The target is a DUF3597 domain-containing protein from Pseudomonadota, possibly a single domain of it, and the binder is a nanobody.

Target sequence: MDKAAAAKHEKLEWRTSIVDLMKALDIDSSLAARKELAKELGYTGDTNDSASMNVWLHKQVMAKLAANGGKLPPEIKH

Starting nanobody: QVQLQESGGGLVQAGGSLRLSCAGSGRFKDMSRVAWFRQAPGKEREFVSSIYKFLGLKVYRDSVKGRFTIARDNAANAVYLQMNSLKPEDTAVYYCAAGKSKVDYDYWGQGTQVTVSS

Predicted structure:
Amino acid sequence: MDKAAAAKHEKLEWRTSIVDLMKALDIDSSLAARKELAKELGYTGDTNDSASMNVWLHKQVMAKLAANGGKLPPEIKH
Amino acid sequence: QVQLQESGGGLVQAGGSLRLSCAGSGRFKDMSRVAWFRQAPGKEREFVSSIYKFLGLKVYRDSVKGRFTIARDNAANAVYLQMNSLKPEDTAVYYCAAGKSKVDYDYWGQGTQVTVSS
Repeated sequence: MDKAAAAKHEKLEWRTSIVDLMKALDIDSSLAARKELAKELGYTGDTNDSASMNVWLHKQVMAKLAANGGKLPPEIKH
Repeated sequence: QVQLQESGGGLVQAGGSLRLSCAGSGRFKDMSRVAWFRQAPGKEREFVSSIYKFLGLKVYRDSVKGRFTIARDNAANAVYLQMNSLKPEDTAVYYCAAGKSKVDYDYWGQGTQVTVSS
């Protein structure tokens, strides 16, 4: 049960949580923003299945960071 | 205004370790992101690793994951790159870069040479 240590694991939470990852990048992490980002990145699943969408998004955002010099591409933040 | 100075480079045998330091001056603590890049002769400069101010997000290129560790020391105004299990293909000039905006690296150091011999 890792929930009790959530406050102490803020830095580790971005490894598994798209919301914390987006917060670390200083971008809007709301559900509406996540749905927009998923569409922009090519998610073809049901955006109302937020758990599946969020797992996919986390992988895509981390891949974009590694491919773009450790930062998001400028076009994503319109 | 921010000035960046790398140190810790040198000659090391394959399998060895080095720790690079990036010392920042001025408004270094205000930078949202600090990164290491490297450039081997005849090649384009490539991303190695970055660390974000907020929540300490760390990003690595795939070829260095598990071997390199980036860390930030706010009291020292420094960022470090611990490089373990070095390979000859890690030979390059390593540059520290810092950005305030989400999309740019505005400040660059002069670089430190890392040479990994067989």

The site combines helical target residues, including L21, A24, L25, M62 and L65, with loops carrying W14, D26 and G69 to L72. Numbering is sequential along each chain, not by an antibody scheme, and CDR1 to CDR3 are the nanobody's binding loops. All structures and effects here are computed, not measured by experiment.

Every change is in the binder. Each variant is compared with the parent sequence, the best design so far, beginning with the starting nanobody.

## Variant 1

Problem: What does R33Y/L57I, in CDR1 and CDR2, do?

Solution: It is predicted to bind worse. In the parent, R33 rests against target K71, and L57 nestles among target W14, L21, A24, L25 and M62. Isoleucine branches closer to the backbone and may fit this hydrophobic patch poorly, but the variant has no reliable modelled complex to confirm it.

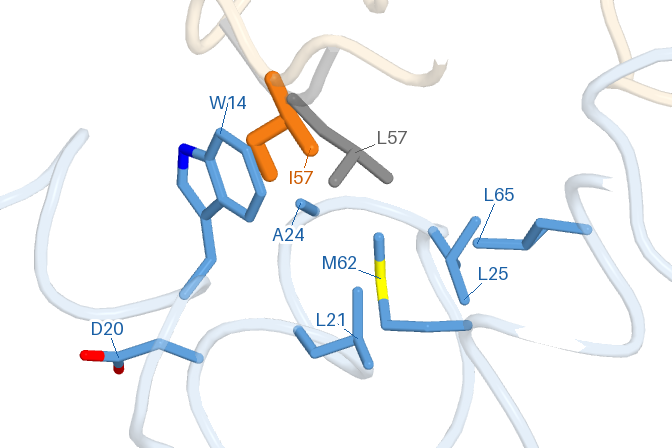
L57I on the parent's pose near target W14, L21 and L25, with the old side chain gray, the new orange and target residues blue. Each close-up shows one of several predicted models, with close polar atoms joined by dashes; only those that persist from model to model count as bonds in the text.

## Variant 2

Problem: How does L57F/K58I/V59Y, all in CDR2, fare?

Solution: A weaker binder is expected. Parent K58 only grazes the target, while L57 fills the hydrophobic patch and V59 meets target L65 and A66. Aromatic rings may crowd these positions, though the variant's placement is uncertain.

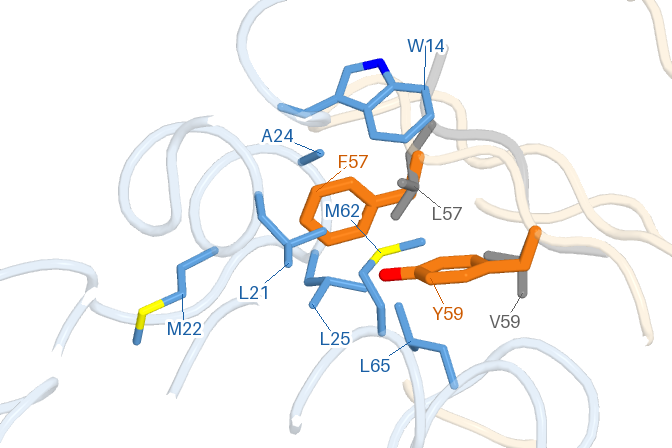
L57F/V59Y on the parent's pose, near target W14, M62 and L65.

## Variant 3

Problem: What follows from L55I/V59N in CDR2?

Solution: The pair is computed to be unfavorable. Parent L55 lies against target E10 and D20, and its backbone hydrogen-bonds to target W14. The new contacts are unresolved, but polar asparagine may suit target L65 and A66 less well than valine does.

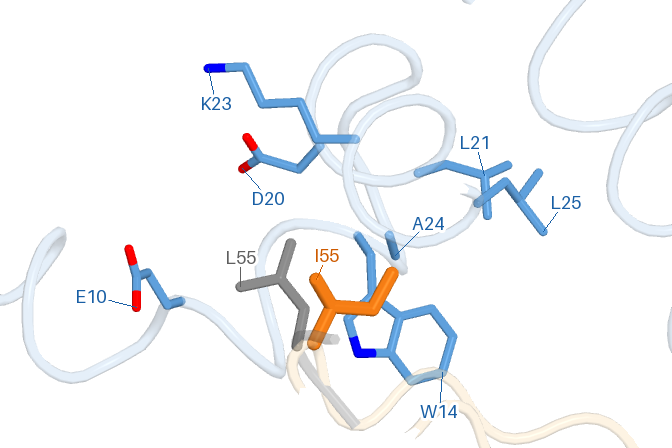
L55I on the parent's pose, near target E10, W14 and D20.

## Variant 4

Problem: Does R33Y/V59R help or hurt?

Solution: Predicted binding is worse, and the variant cannot be placed reliably. Arginine brings a long, charged side chain where valine meets nonpolar target L65 and A66. That is a plausible mismatch, though replacing R33 beside target K71 may also contribute.

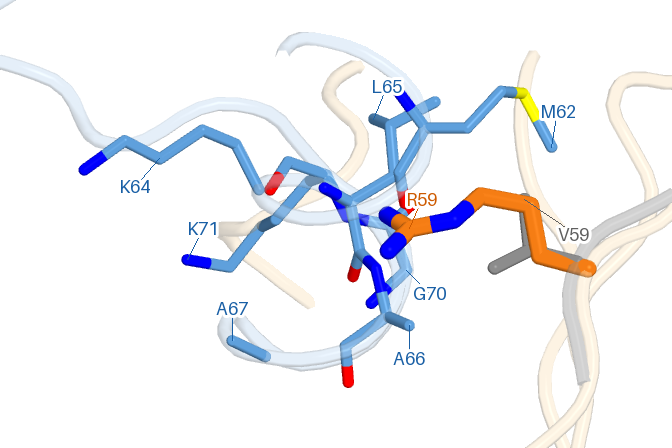
V59R on the parent's pose, near target L65, A66 and G70.

## Variant 5

Problem: What happens with L55S/V59E/D104S, across CDR2 and CDR3?

Solution: It is predicted to bind far worse. Parent D104 only brushes target K71, so the likelier cost is making the packed L55 and V59 polar or charged. No dependable structure tests this inference.

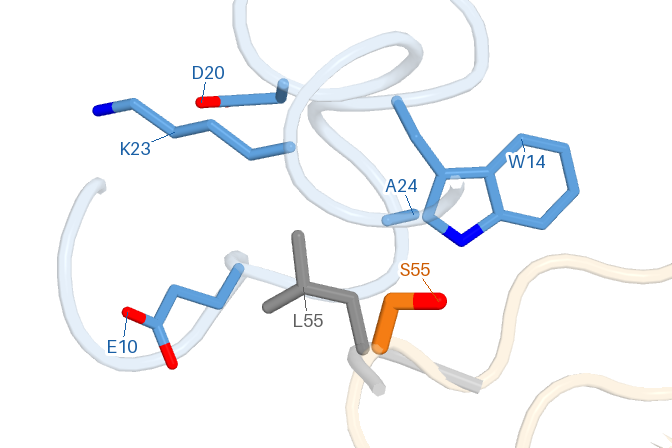
L55S on the parent's pose, near target E10, W14 and D20.

## Variant 6

Problem: How does R33S/L55P/Y105G, spanning all three loops, compare?

Solution: It is expected to be a weaker binder. Parent R33 and Y105 both lean on target K71, which serine and glycine would struggle to reach. Proline may also disturb the backbone hydrogen bond from position 55 to target W14, although the new geometry is uncertain.

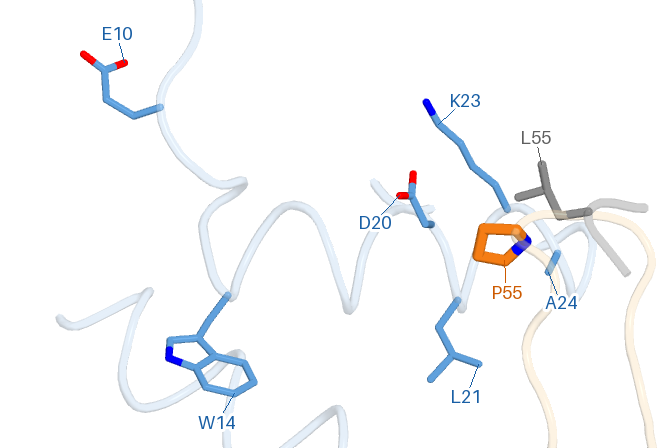
L55P near target E10, W14 and D20.

## Variant 7

Problem: What is the effect of Y52S/F54T/L57I in CDR2?

Solution: It is computed to be strongly unfavorable. Parent Y52 contacts target L25 and G70 and hydrogen-bonds to the G70 backbone, while F54 covers target K23 and A24. Removing both rings while reshaping L57 probably sacrifices too much packing, and no clear binding mode emerges.

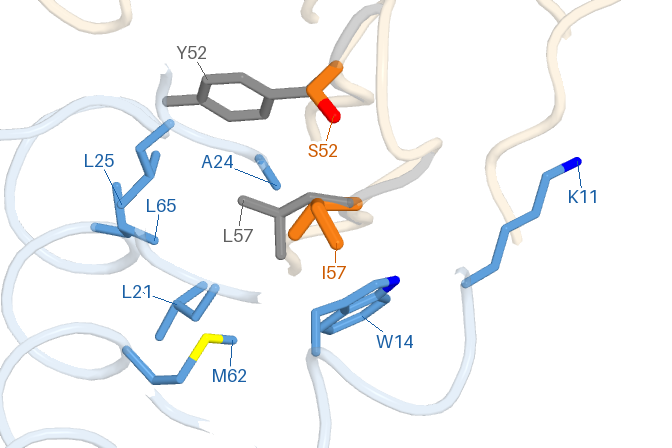
Y52S/L57I on the parent's pose, near target W14, L25 and L65.

## Variant 8

Problem: Where does Y52M/Y105F leave the design?

Solution: It is predicted to bind worse, with no trustworthy pose. Parent Y52 and Y105 hydrogen-bond to the backbones of target G70 and G69, respectively. Both replacements keep hydrophobic bulk but lack the hydroxyl, suggesting that at least one of these bonds matters.

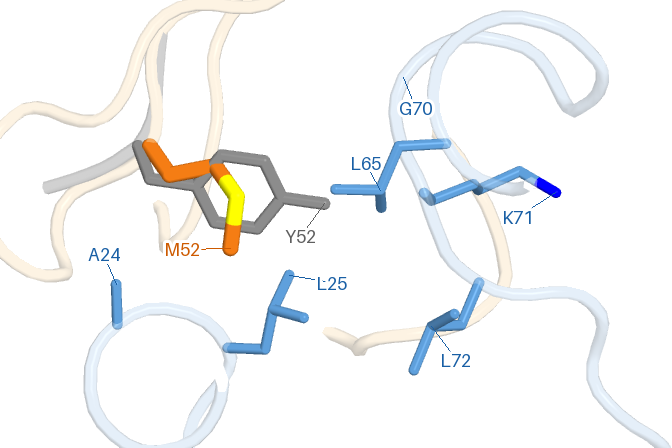
Y52M on the parent's pose, near target L25 and G70.

## Variant 9

Problem: What does R33K/Y52R do?

Solution: The changes are computed to be unfavorable. Lysine preserves the charge beside target K71, but arginine adds another where tyrosine meets target L25 and G70. Repulsion or lost ring packing could be responsible, though the new contacts are unknown.

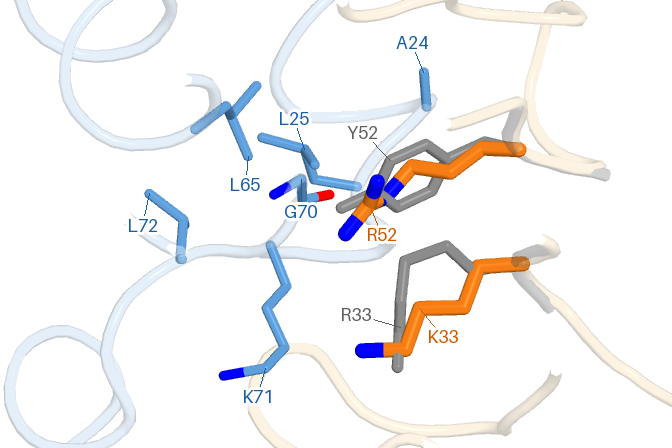
R33K/Y52R on the parent's pose, near target L25, G70 and K71.

## Variant 10

Problem: How does L55A/K58L/K102Q, across CDR2 and CDR3, fare?

Solution: It is predicted to bind far better and becomes the parent sequence. A55 keeps the backbone hydrogen bond to target W14 and touches target A24 instead of E10 and D20. L58 settles against target W14, which lysine only skimmed. Q102 hydrogen-bonds to the backbone of target L72, whereas K102 engaged target D26. Meanwhile, binder F54 loses its contacts with target K23 and A24.

Covering the tryptophan with leucine may help, as may shedding positive charge near target K71, but no change is isolated.

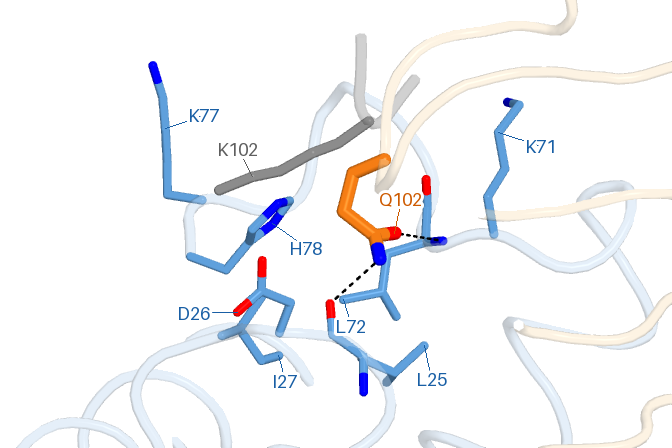
K102Q near target D26, K71 and L72.

## Variant 11

Problem: What follows from R33I/S50A/G56L, in CDR1 and CDR2?

Solution: A weaker binder is expected. I33 loses arginine's packing against target K71, and binder Y105 no longer lies against target G69. A50 and L56 only graze target G70 and W14, like their predecessors, so the added hydrophobicity appears to offer nothing in return.

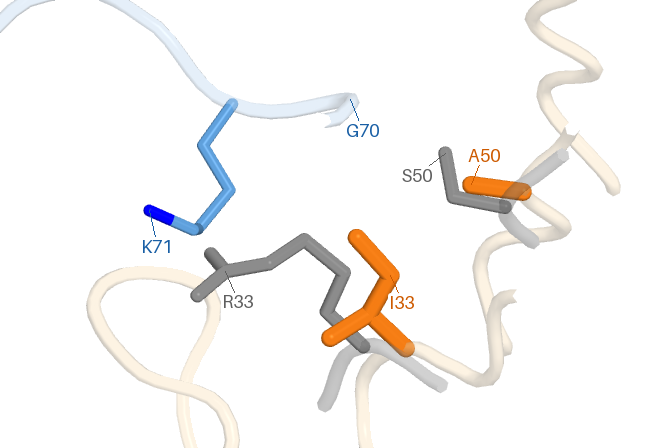
R33I/S50A near target G70 and K71.

## Variant 12

Problem: Does A55L/L57I help or hurt?

Solution: Predicted binding is far worse, and the complex is poorly defined. Parent A55 sits against target A24, with L57 in the adjoining patch. Restoring leucine while altering the branching at 57 may spoil their joint fit around target W14.

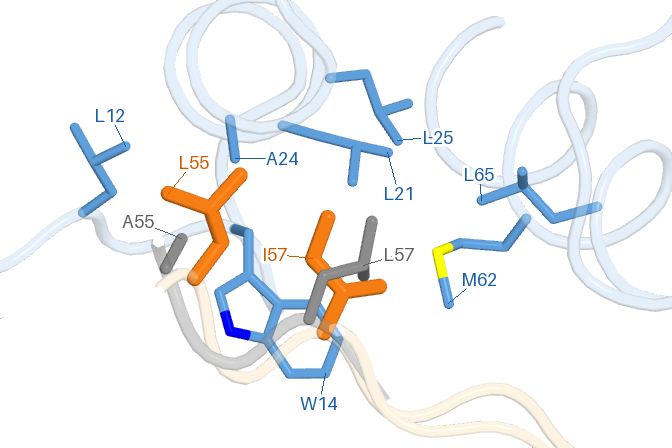
A55L/L57I near target L12, W14 and A24.

## Variant 13

Problem: How does Y52H/L57I/L58T compare?

Solution: It is predicted to bind worse. H52 loses tyrosine's hydrogen bond and hardly reaches target L25 and G70. T58 only brushes target W14, I57 keeps the patch except for target M62, and binder R33 loses its packing against target K71. The interface appears to loosen in several places.

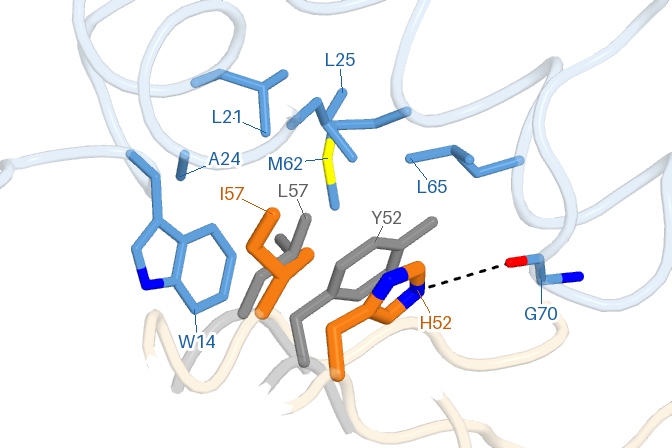
Y52H/L57I near target W14, L25 and G70.

## Variant 14

Problem: What happens with F54I/L57I/Q102R?

Solution: The set is computed to be strongly unfavorable. I54 finds target A5 and H9, where phenylalanine had no steady partner, but I57 loses target M62 and R102 lacks glutamine's hydrogen bond to target L72. Positive charge near target K71 may add to the cost.

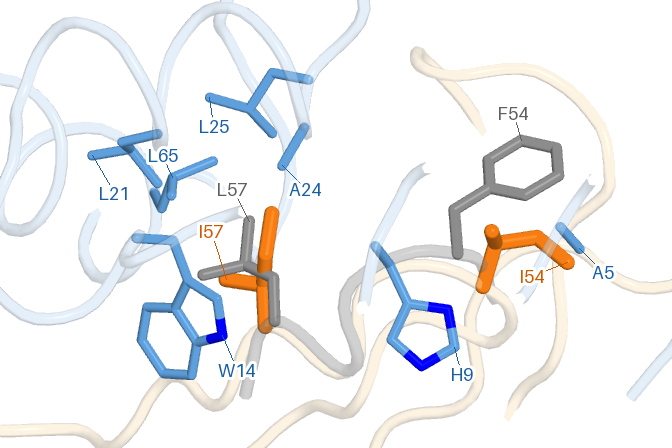
F54I/L57I near target A5, H9, W14 and L25.

## Variant 15

Problem: What is the effect of Y52D/Y105W?

Solution: It is expected to be a much weaker binder, with no reliable placement. The parent's tyrosines hydrogen-bond to the backbone at target G70 and G69. Aspartate is a poor partner for target L25 and normally cannot donate a side-chain hydrogen bond, while tryptophan may be too bulky at 105.

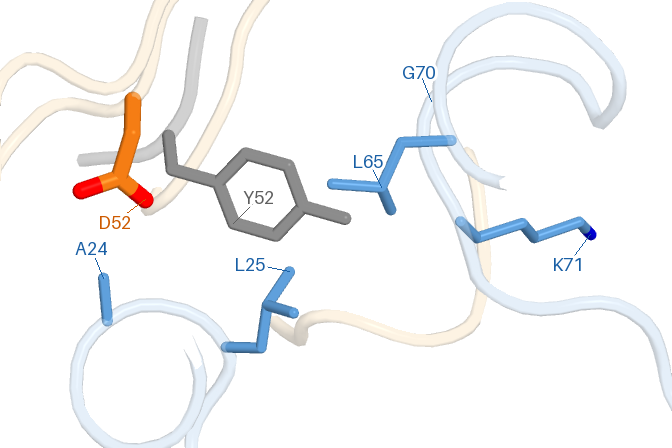
Y52D near target L25, G70 and K71.

## Variant 16

Problem: Where does Y52W/F54L leave the design?

Solution: It is predicted to bind better and becomes the parent sequence. W52 keeps the contact with target L25 and the hydrogen bond to target G70, and now lies against target K71. Tryptophan, like tyrosine, combines a broad ring with a hydrogen-bond donor. L54 reaches target A24 and D26, where F54 had no steady contact.

Elsewhere, binder S50 hydrogen-bonds to the target G70 backbone, binder V59 meets that glycine, and binder Q102 pairs backbone to backbone with target L72, although Y105 loses packing against target G69. Either change could drive the gain.

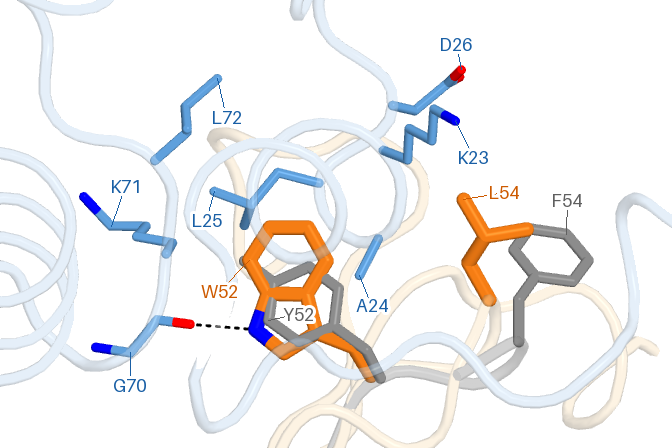
Y52W/F54L near target A24, L25, D26, G70 and K71.

## Variant 17

Problem: What does R33E/G56N/L57V do?

Solution: It is computed to be very unfavorable. Glutamate might attract target K71, but it replaces an arginine already packed there. Valine may fall short of target W14, L21 and L25, and losing glycine may strain CDR2. Without a dependable structure, these remain possibilities.

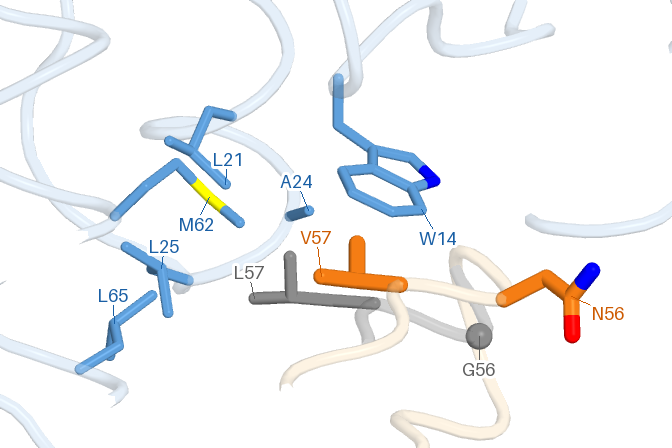
G56N/L57V near target W14, L21 and L25.

## Variant 18

Problem: How does W52L/Q102F fare?

Solution: It is predicted to bind far worse, in a different pose. Parent W52 hydrogen-bonds to target G70, and Q102 to target D26 and L72. Now F102 lies against target M22, I27, A33 and L37, while L52 only skims target L37, E40 and L41. Losing both side-chain donors may undermine the original arrangement.

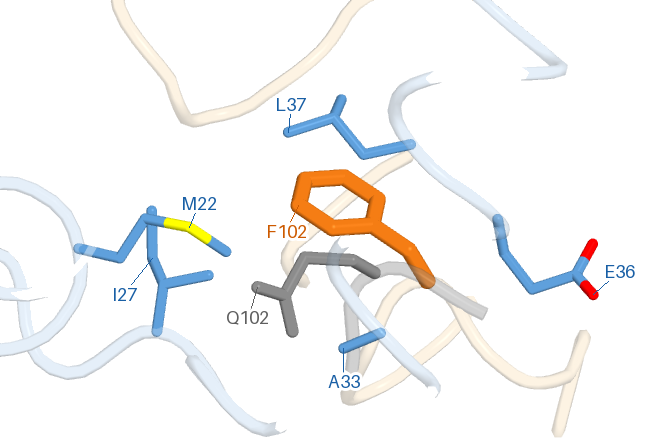
Q102F with the old binder laid onto the new pose, near target M22, I27, A33 and L37.

## Variant 19

Problem: What follows from W52H/L58T?

Solution: A much weaker binder is expected. H52 keeps the hydrogen bond to target G70 but not the packing against target L25 and K71, and T58 scarcely reaches target W14. Binder F37 loses contact with target G69, as do S50 and V59 with target G70. The hydrogen bond alone seems insufficient.

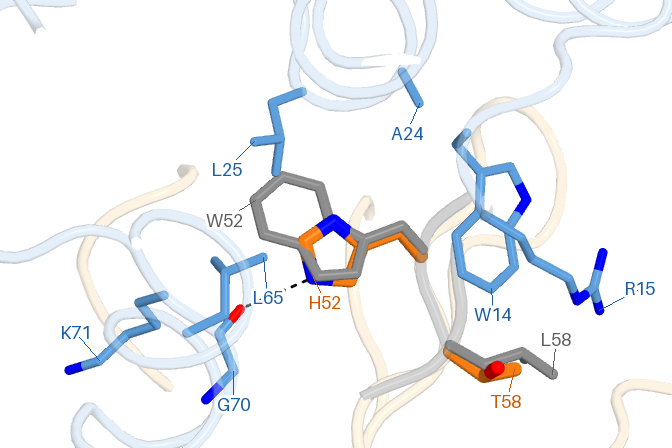
W52H/L58T near target W14, L25, G70 and K71.

## What the predictions favor

The best design is variant 16, which carries Y52W/F54L/L55A/K58L/K102Q and is predicted to bind far better than the start.

Final sequence: QVQLQESGGGLVQAGGSLRLSCAGSGRFKDMSRVAWFRQAPGKEREFVSSIWKLAGLLVYRDSVKGRFTIARDNAANAVYLQMNSLKPEDTAVYYCAAGKSQVDYDYWGQGTQVTVSS

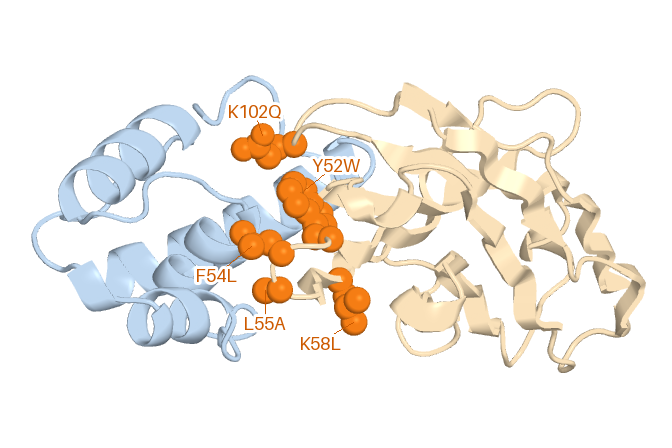
The final complex, with the target pale blue, the binder pale orange and side chains that differ from the start as orange spheres.

The predictions favor a hydrophobic CDR2: L57 against target W14, L21 and L25, L58 on target W14, and V59 on target L65 and A66. Beside them, L54 meets target A24 and D26, and a small A55 ends up against target L12.

Along the target's G69 to L72 loop, they favor hydrogen bonds to the backbone, made by broad aromatic donors at binder positions 52 and 105, serine at 50 and neutral glutamine at 102. Binder R33 and framework residues F37 and F47 add packing against this loop.

Because changes always come in groups, single-position preferences are inferences. With that caution, the predictions argue against replacing L57, even with isoleucine, or replacing R33 or Y105. They also disfavor polar or bulky residues at 59, threonine at 58, smaller or nonaromatic residues at 52, and positive charge or phenylalanine at 102.